# Side-chain replacements in a minibinder against an ECF sigma factor

The target is an RNA polymerase sigma-70 factor of the ECF subfamily, from Streptomycetaceae. Its binding site is mostly helical, and the binder is a 79-residue helical miniprotein.

Target sequence: MNHGLRMQRSRPVGDAGSPAACTVPGRATAHVDDLLVQIAHGSRDALGELYDLLAPLLLELLRSRLPVGADARSALVDGFSRVWRQAPSYEPGPHGLDWVIDRVTGEVTEPER

Starting binder: MSEERFRRFSRRLARAFRRALGDDASPEDVERALEIFREYPEVAESMSPAQLEGAARLVSKGDPGIFRRLVEAIHRRRQ

Predicted structure:
Amino acid sequence: MNHGLRMQRSRPVGDAGSPAACTVPGRATAHVDDLLVQIAHGSRDALGELYDLLAPLLLELLRSRLPVGADARSALVDGFSRVWRQAPSYEPGPHGLDWVIDRVTGEVTEPER
Amino acid sequence: MSEERFRRFSRRLARAFRRALGDDASPEDVERALEIFREYPEVAESMSPAQLEGAARLVSKGDPGIFRRLVEAIHRRRQ
């Protein structure tokens, strides 16, 4: 894979793109969970990376939920402030994305439910 | 979405992949993202260039499944 991050993250599949540096099975939800663990340990760089990864779509999600004229960007920032404060309470597992969505939208779901 | 509008969207998405990922942009990841956006055309039509670049990074670095779940969440909340 002279290309990217997939089961062939770079280009070649036969030659290929056997995603030399990436392990496909562990990556399905692991990246968000890995960032949350780093955030819980105080990494502002991990918080920024999580924001850059998810914010474009989370902003659209918030715009679909908020009243006309509401400030979706402020709501997103507030949501990520909650992520920062509550990440130490996050129980690591395969549900990191759902956990982030709940904090951003203001909905709370217990990690194991 | 009409065929012509979808073709224009497809070009915008491919451009967003190149801008976000440079040489790491993959035709396969563009096609995976297109398949998902075809299922939810109103979500596709609402995306700005910056949001498409973010989607490209999400598909490439995160997982097409994470991308699908976010697009579905947007769609459901618009119901």
């Amino acid at each position: 894979m002279n290309h990217g991050l997939r089961m062939q993250r770079s280009r070649p599949v036969g030659d290929a793109g056997s995603p030399a540096a990436c392990t496909v099975p562990g990556r399905a939800t692991a990246h968000v969970d890995d960032l949350l663990v780093q955030i819980a340990h105080g990494s502002r760089d991990a918080l920024g990376e999580l924001y850059d990864l998810l914010a474009p779509l989370l902003l659209e999600l918030l715009r679909s939920r908020l009243p006309v004229g509401a400030d979706a960007r402020s709501a997103l920032v507030d949501g990520f402030s909650r992520v920062w404060r509550q990440a130490p309470s996050y129980e690591p597992g395969p549900h990191g994305l759902d956990w982030v969505i709940d904090r951003v939208t203001g909905e709370v779901t217990e990690p194991e439910r | 979405m009409s065929e012509e509008r979808f073709r224009r969207f497809s070009r915008r998405l491919a451009r967003a992949f190149r801008r976000a990922l440079g040489d790491d942009a993959s035709p396969e990841d563009v096609e995976r993202a297109l398949e998902i956006f075809r299922e939810y055309p109103e979500v596709a039509e609402s995306m700005s260039p910056a949001q498409l670049e973010g989607a490209a990074r999400l598909v490439s670095k995160g997982d097409p499944g994470i991308f699908r779940r976010l697009v579905e969440a947007i769609h459901r909340r618009r119901q």

The target's helices supply the hydrophobic residues Val32, Leu53, Leu54, Pro56, Leu57, Leu58, Leu61, Leu97 and Ile101, along with the polar or charged His31, Glu60, Ser64, Arg65 and Asp98. Its loop residues Ala28 and Thr29 complete the site.

All structures and binding effects described here are computed, and none has been measured. Each candidate is made from the current lead, initially the starting binder, and compared with it.

## R78N

Replacing Arg78, in the binder's helix 5, with asparagine is predicted to be tolerated, with no clear change. The arginine forms a salt bridge with target Glu60 and rests against target Ser64, whereas asparagine only grazes Ser64. The salt bridge therefore seems to contribute little. The starting binder remains the current lead.

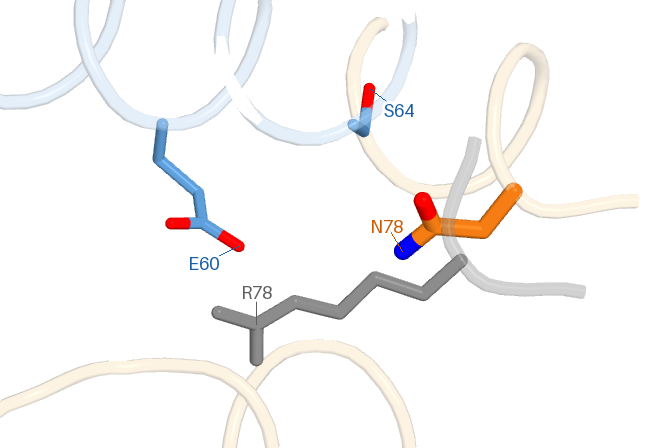
R78N beside target Glu60 and Ser64, with the old side chain in gray, the new one in orange and target residues in blue. Only one of the repeated predictions is pictured each time, with dashes for its possible hydrogen bonds; the text counts only contacts that most of the models share.

## F67Y

With tyrosine in place of binder Phe67, in helix 5, computed binding goes down. Phenylalanine lies against target Leu57, but the tyrosine candidate cannot be placed reliably on the target. The added hydroxyl may bring unwelcome bulk or polarity to a hydrophobic contact. The replacement is not kept.

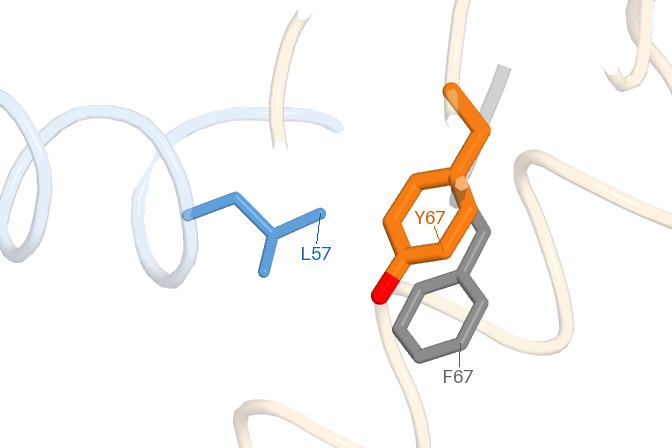
F67Y with target Leu57.

## L70K

Lysine at binder position 70, also in helix 5, gives a large predicted loss and is dropped. Leu70 nestles among target Leu57, Leu97 and Ile101, and with lysine no dependable binding arrangement emerges. A likely reason is the cost of burying a charge among side chains that cannot compensate for it.

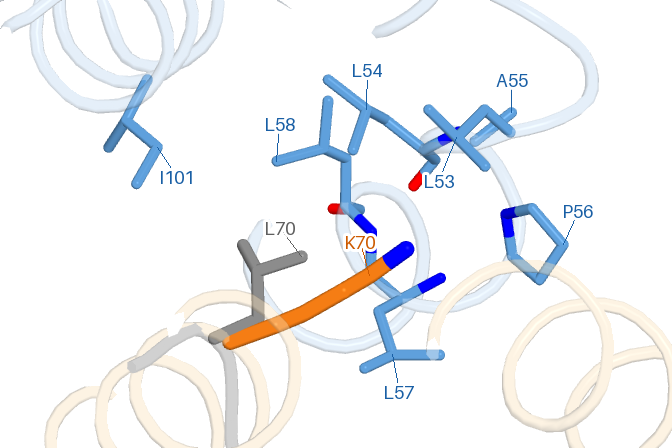
L70K laid onto the earlier design's pose, near target Leu54, Leu57, Leu58 and Ile101.

## F67L

The candidate with leucine for binder Phe67 comes out ahead in the prediction. Leucine makes only marginal contact with target Leu57, less than the ring does, but the binder shifts and its own Leu58 now reaches that residue. A smaller, nonpolar side chain may let the surrounding surface settle better, which would also fit the tyrosine result. F67L is carried forward in the new current lead.

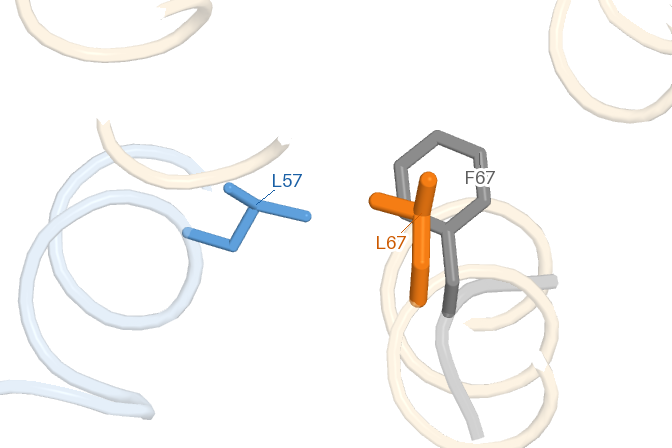
F67L with target Leu57.

## I74M

Changing Ile74, in the binder's helix 5, to methionine is predicted to be highly damaging. In the current lead, isoleucine sits against target Glu60 and Leu61, while the methionine candidate's placement is uncertain. Both residues are hydrophobic, so the compact, branched shape of isoleucine is probably what matters. Ile74 stays.

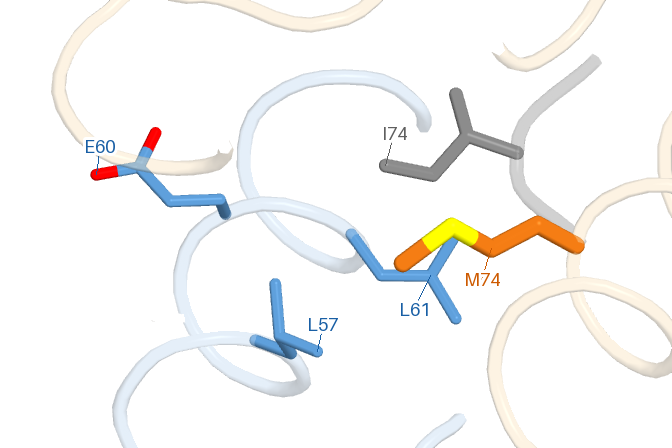
I74M with target Leu57, Glu60 and Leu61.

## L58Y

Tyrosine in place of binder Leu58, in helix 4, is far inferior by the score and is set aside. The leucine covers target Leu53 and Leu57, an aliphatic match for an aliphatic surface. The tyrosine candidate has no well-defined bound position, which suggests that a large ring with a polar tip is hard to accommodate here.

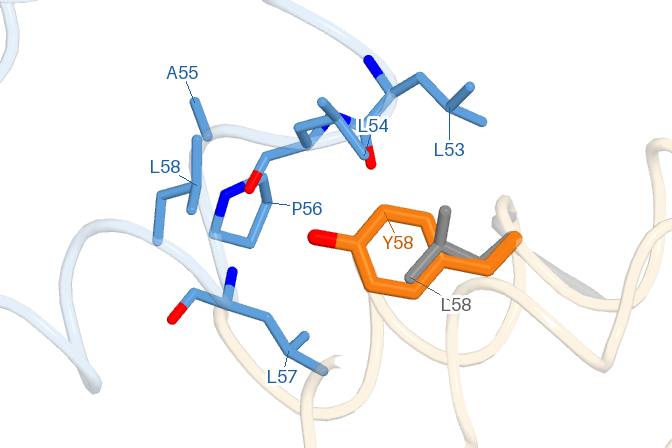
Binder replacement L58Y superimposed on the earlier design's pose, with target Leu53 through Leu58.

## Q51F

Computed binding goes down sharply when phenylalanine replaces Gln51 in the binder's helix 4. Glutamine donates a hydrogen bond to target Glu60. Phenylalanine cannot do so, and its rigid ring may crowd the target helix, although the modelled complex is too uncertain to show this. The current lead is unchanged.

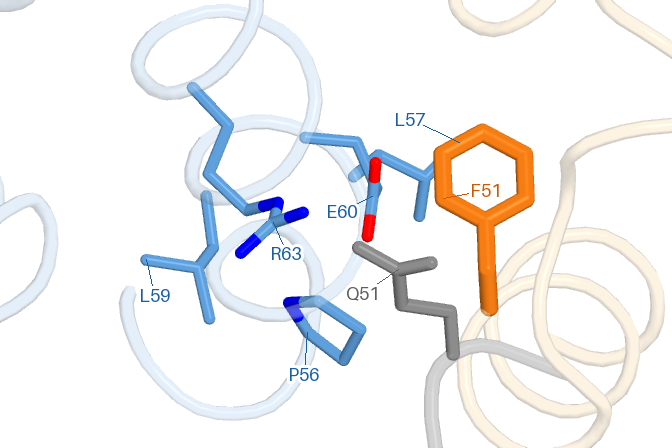
Q51F with target Pro56, Leu57, Leu59, Glu60 and Arg63.

## L70R

Arginine at binder position 70 comes out far behind in the prediction. Leu70 contacts target Leu57 and Ile101 in the current lead, and the arginine candidate finds no convincing way to dock. As with lysine, a long, positively charged side chain appears ill suited to this hydrophobic patch. Leucine is retained.

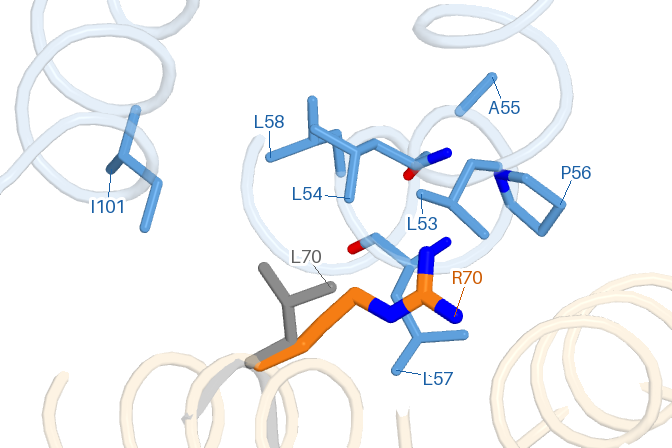
L70R overlaid on the earlier design's pose, near target Leu54, Leu57, Leu58 and Ile101.

## I74F

Exchanging binder Ile74 for phenylalanine brings a large predicted loss, so the current lead stands. The fit of isoleucine against target Glu60 and Leu61 gives way to an unresolved interface. Taken with methionine, this suggests a space that suits a short, branched side chain better than a longer one, whether flexible or aromatic.

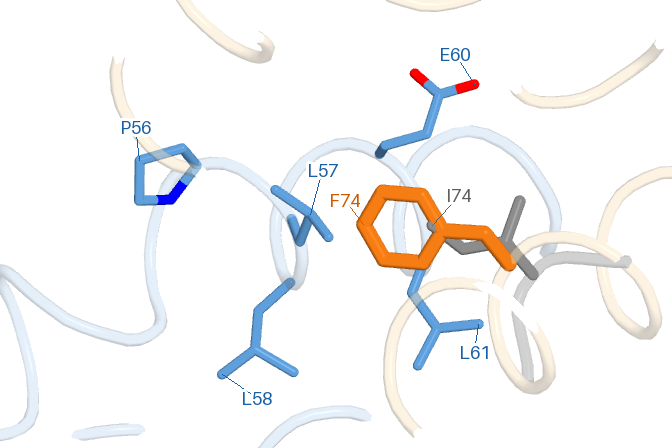
I74F placed on the earlier design's pose, near target Leu57, Glu60 and Leu61.

## Q51A

Alanine in place of binder Gln51 is far superior by the score. The glutamine's hydrogen bond to target Glu60 disappears, and the alanine methyl rests on that residue instead. Binder Ser48 now hydrogen-bonds to Glu60, while binder Leu67 closes onto target Leu57.

A small side chain seems to let the binder sit more snugly while a neighbour takes over the polar contact. In that light, the trouble with phenylalanine is more plausibly its bulk than the missing hydrogen bond. Q51A joins F67L in the current lead.

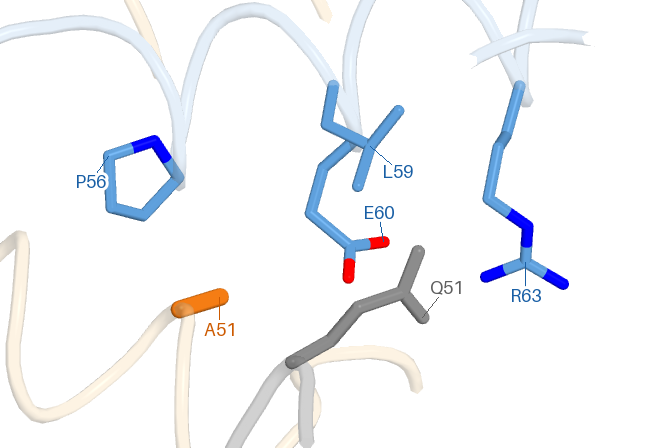
Q51A with target Pro56, Leu59, Glu60 and Arg63.

## G54W + R77N

Tryptophan for binder Gly54 in helix 4, together with asparagine for Arg77 in helix 5, is predicted to be very damaging. Gly54 just brushes target Pro56 and Leu57, and Arg77 lies along target Arg65. The candidate yields no trustworthy complex. Tryptophan could well overfill the space at the glycine, but neither replacement is examined alone, so the loss cannot be assigned. Neither is kept.

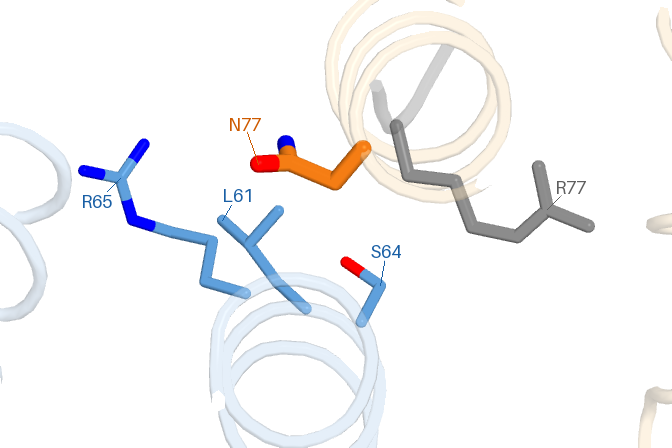
R77N with target Leu61, Ser64 and Arg65.

## L58Y + L70I

Combining tyrosine at binder position 58 with isoleucine at 70 leaves the candidate far behind in the prediction, and both are discarded. Tyr58 keeps the leucine's contacts with target Leu53 and Leu57, adds Leu54, and hydrogen-bonds to the backbone of Leu53 and Leu54. Ile70 keeps target Leu57 but trades target Leu58 and Ile101 for Leu97.

Elsewhere, binder Arg77 gains a salt bridge to target Asp102, but binder Leu67, Ala73 and Ile74 lose their contacts with target Leu57, Leu61 and Glu60, respectively. Disturbed packing along helix 5 may outweigh the new polar bonds. Since L58Y alone also gives a large predicted loss, the effect of L70I remains unclear.

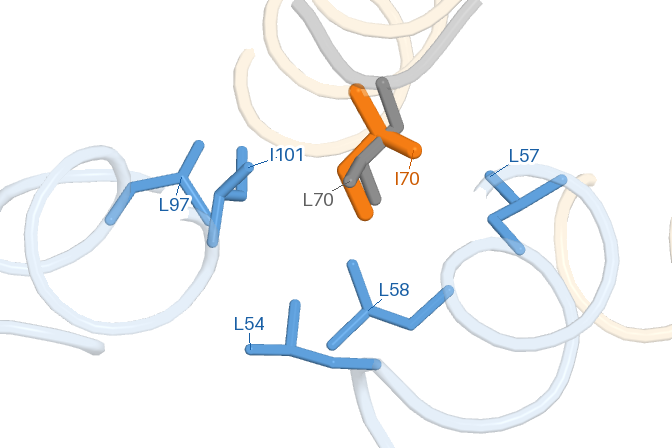
L70I with target Leu54, Leu57, Leu58, Leu97 and Ile101.

## R69H + R77S

Computed binding goes up with histidine for Arg69 and serine for Arg77, both in the binder's helix 5. His69 preserves the contact with target Leu97 and makes a hydrogen bond to target Asp98 where arginine has a salt bridge. Ser77 still meets target Arg65 and adds a hydrogen bond to target Ser64.

The binder also shifts. Its Ser48 gains a backbone hydrogen bond to target Glu60, and its Asp63 leaves target Ala28 to lie against His31 and hydrogen-bond with it. Removing a positive charge near target Arg65 may help, but the two replacements cannot be credited separately. Both enter the current lead.

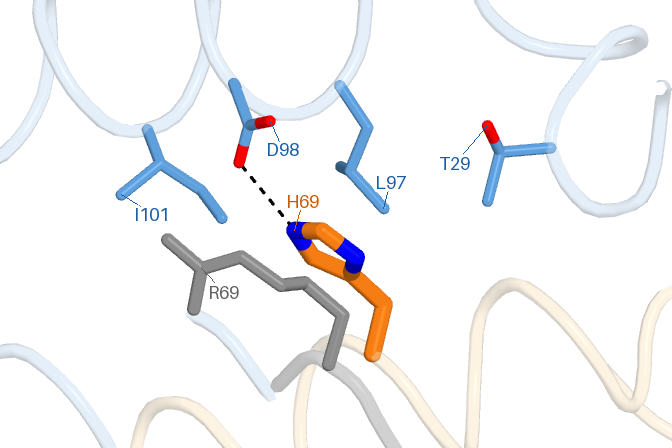
R69H with target Thr29, Leu97, Asp98 and Ile101.

## A55Y

Putting tyrosine at binder Ala55, in helix 4, produces a large predicted loss. Alanine only skims target Leu57, and with tyrosine the binder's position becomes unreliable. Such light contact need not mean there is room to grow, and the ring probably exceeds the available space. Ala55 is kept.

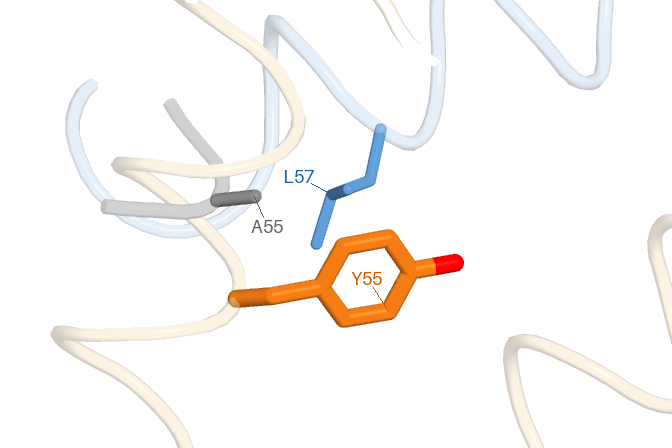
A55Y with target Leu57.

## M47K

Lysine in place of the binder's loop residue Met47 is much inferior by the score and is not adopted. Methionine leans on target Glu60, whereas lysine holds no consistent target contact despite its complementary charge. The backbone hydrogen bond from binder Ser48 to Glu60 also goes, as do the contacts of binder Asp63 with target His31. Lysine may prefer solvent, depriving the loop of packing that helps position the binder.

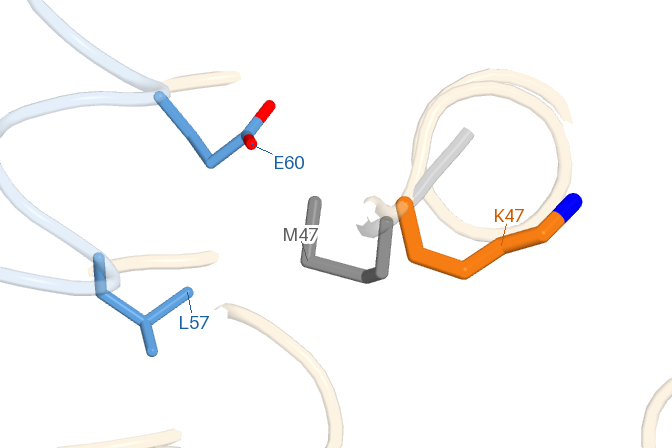
M47K with target Leu57 and Glu60.

## L70H

Histidine at binder position 70 is predicted to be strongly damaging, and Leu70 stays. Leucine touches target Leu57 and Ile101. Histidine keeps Leu57 and reaches target Leu58 and Leu97 but misses Ile101, and binder Asp63 no longer rests on target His31. A flat, polar ring seems a poor substitute among these aliphatic residues, in keeping with the results for lysine and arginine.

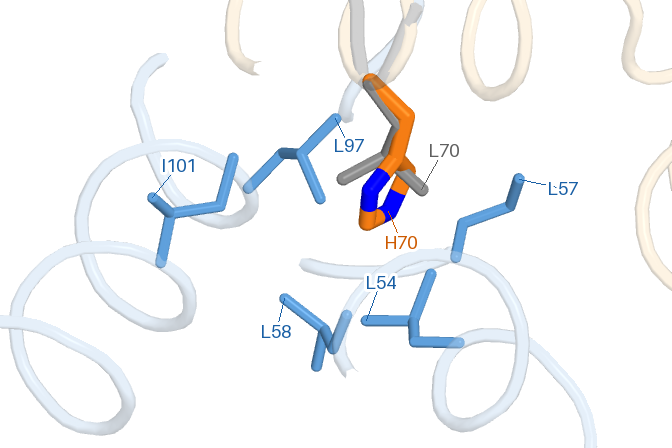
L70H with target Leu54, Leu57, Leu58, Leu97 and Ile101.

## R78K

Swapping binder Arg78 for lysine leaves computed binding about level. In the current lead, arginine makes only glancing contact with target Ser64, and lysine has no persistent partner on the target. As with asparagine, the position appears peripheral. The replacement is not carried forward.

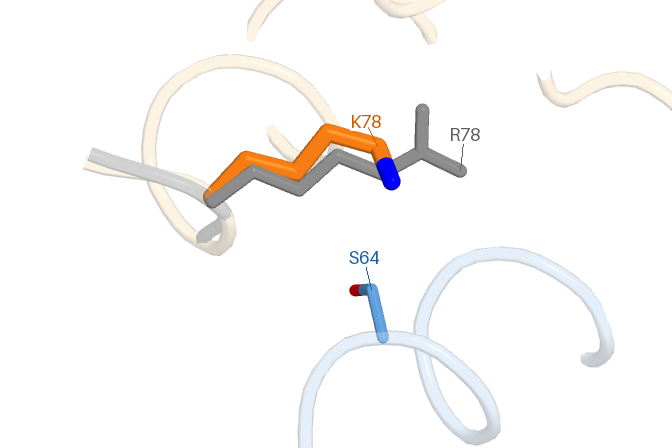
R78K with target Ser64.

## A55E

With glutamate for binder Ala55, computed binding goes down steeply. Glutamate presses against target Leu57, which alanine scarcely reaches, and the binder moves. Its Ser77 gains packing against target Ser64, but its Met47 contact and Ser48 backbone hydrogen bond with target Glu60 are lost, along with its Asp63 hydrogen bond to target His31. Added bulk would explain both this result and the tyrosine one, and a charge against leucine may cost more still. The current lead is retained.

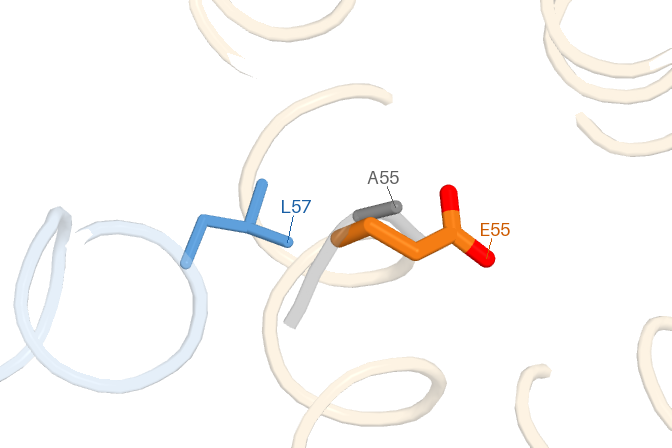
A55E with target Leu57.

## The final design

The best design overall is Q51A + F67L + R69H + R77S. It comes out far ahead of the starting binder in the prediction, and its interface is modelled with confidence.

Final binder: MSEERFRRFSRRLARAFRRALGDDASPEDVERALEIFREYPEVAESMSPAALEGAARLVSKGDPGILRHLVEAIHRSRQ

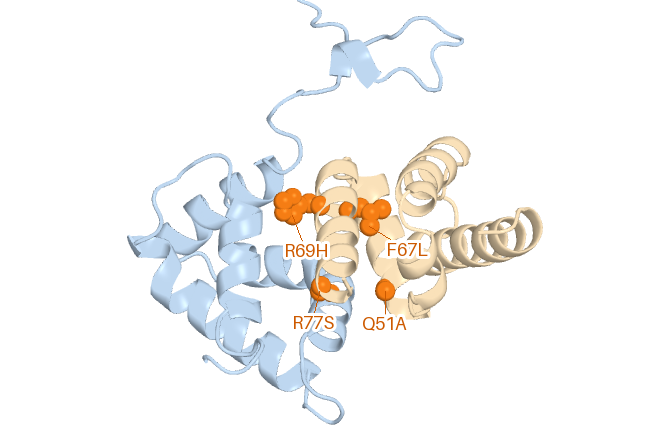
The whole final complex, with the target in pale blue, the binder in pale orange and side chains that differ from the start as orange spheres.

## What this target wants from a binder

The predictions favor an aliphatic core around target Leu57, which binder Leu58, Leu67 and Leu70 all contact. Binder Leu58 also reaches target Leu53, Leu70 reaches target Ile101, and Ile74 lies across target Glu60 and Leu61. Leucine is preferred to the alternatives tried at 58, 67 and 70, and isoleucine to those at 74.

Near target Glu60, they favor close packing from binder Met47 and a small Ala51, with Ser48 supplying hydrogen bonds. Binder position 55 also does best small. The same may hold for Gly54, though the evidence there comes only from a paired replacement.

At the rim, the favored design uses polar side chains, pairing binder Asp63 with target His31, binder His69 with target Asp98, and binder Ser77 with target Ser64. His69 and Ser77 are supported only as a pair. Binder position 78 accepts arginine, asparagine or lysine about equally.

In the binder, the predictions argue against charged or polar residues at 70, lysine at 47, glutamate at 55, methionine at 74, and aromatic rings at 51, 55, 58, 67 or 74. Overall, they favor keeping the compact hydrophobic fit intact over adding polar bonds that disturb it.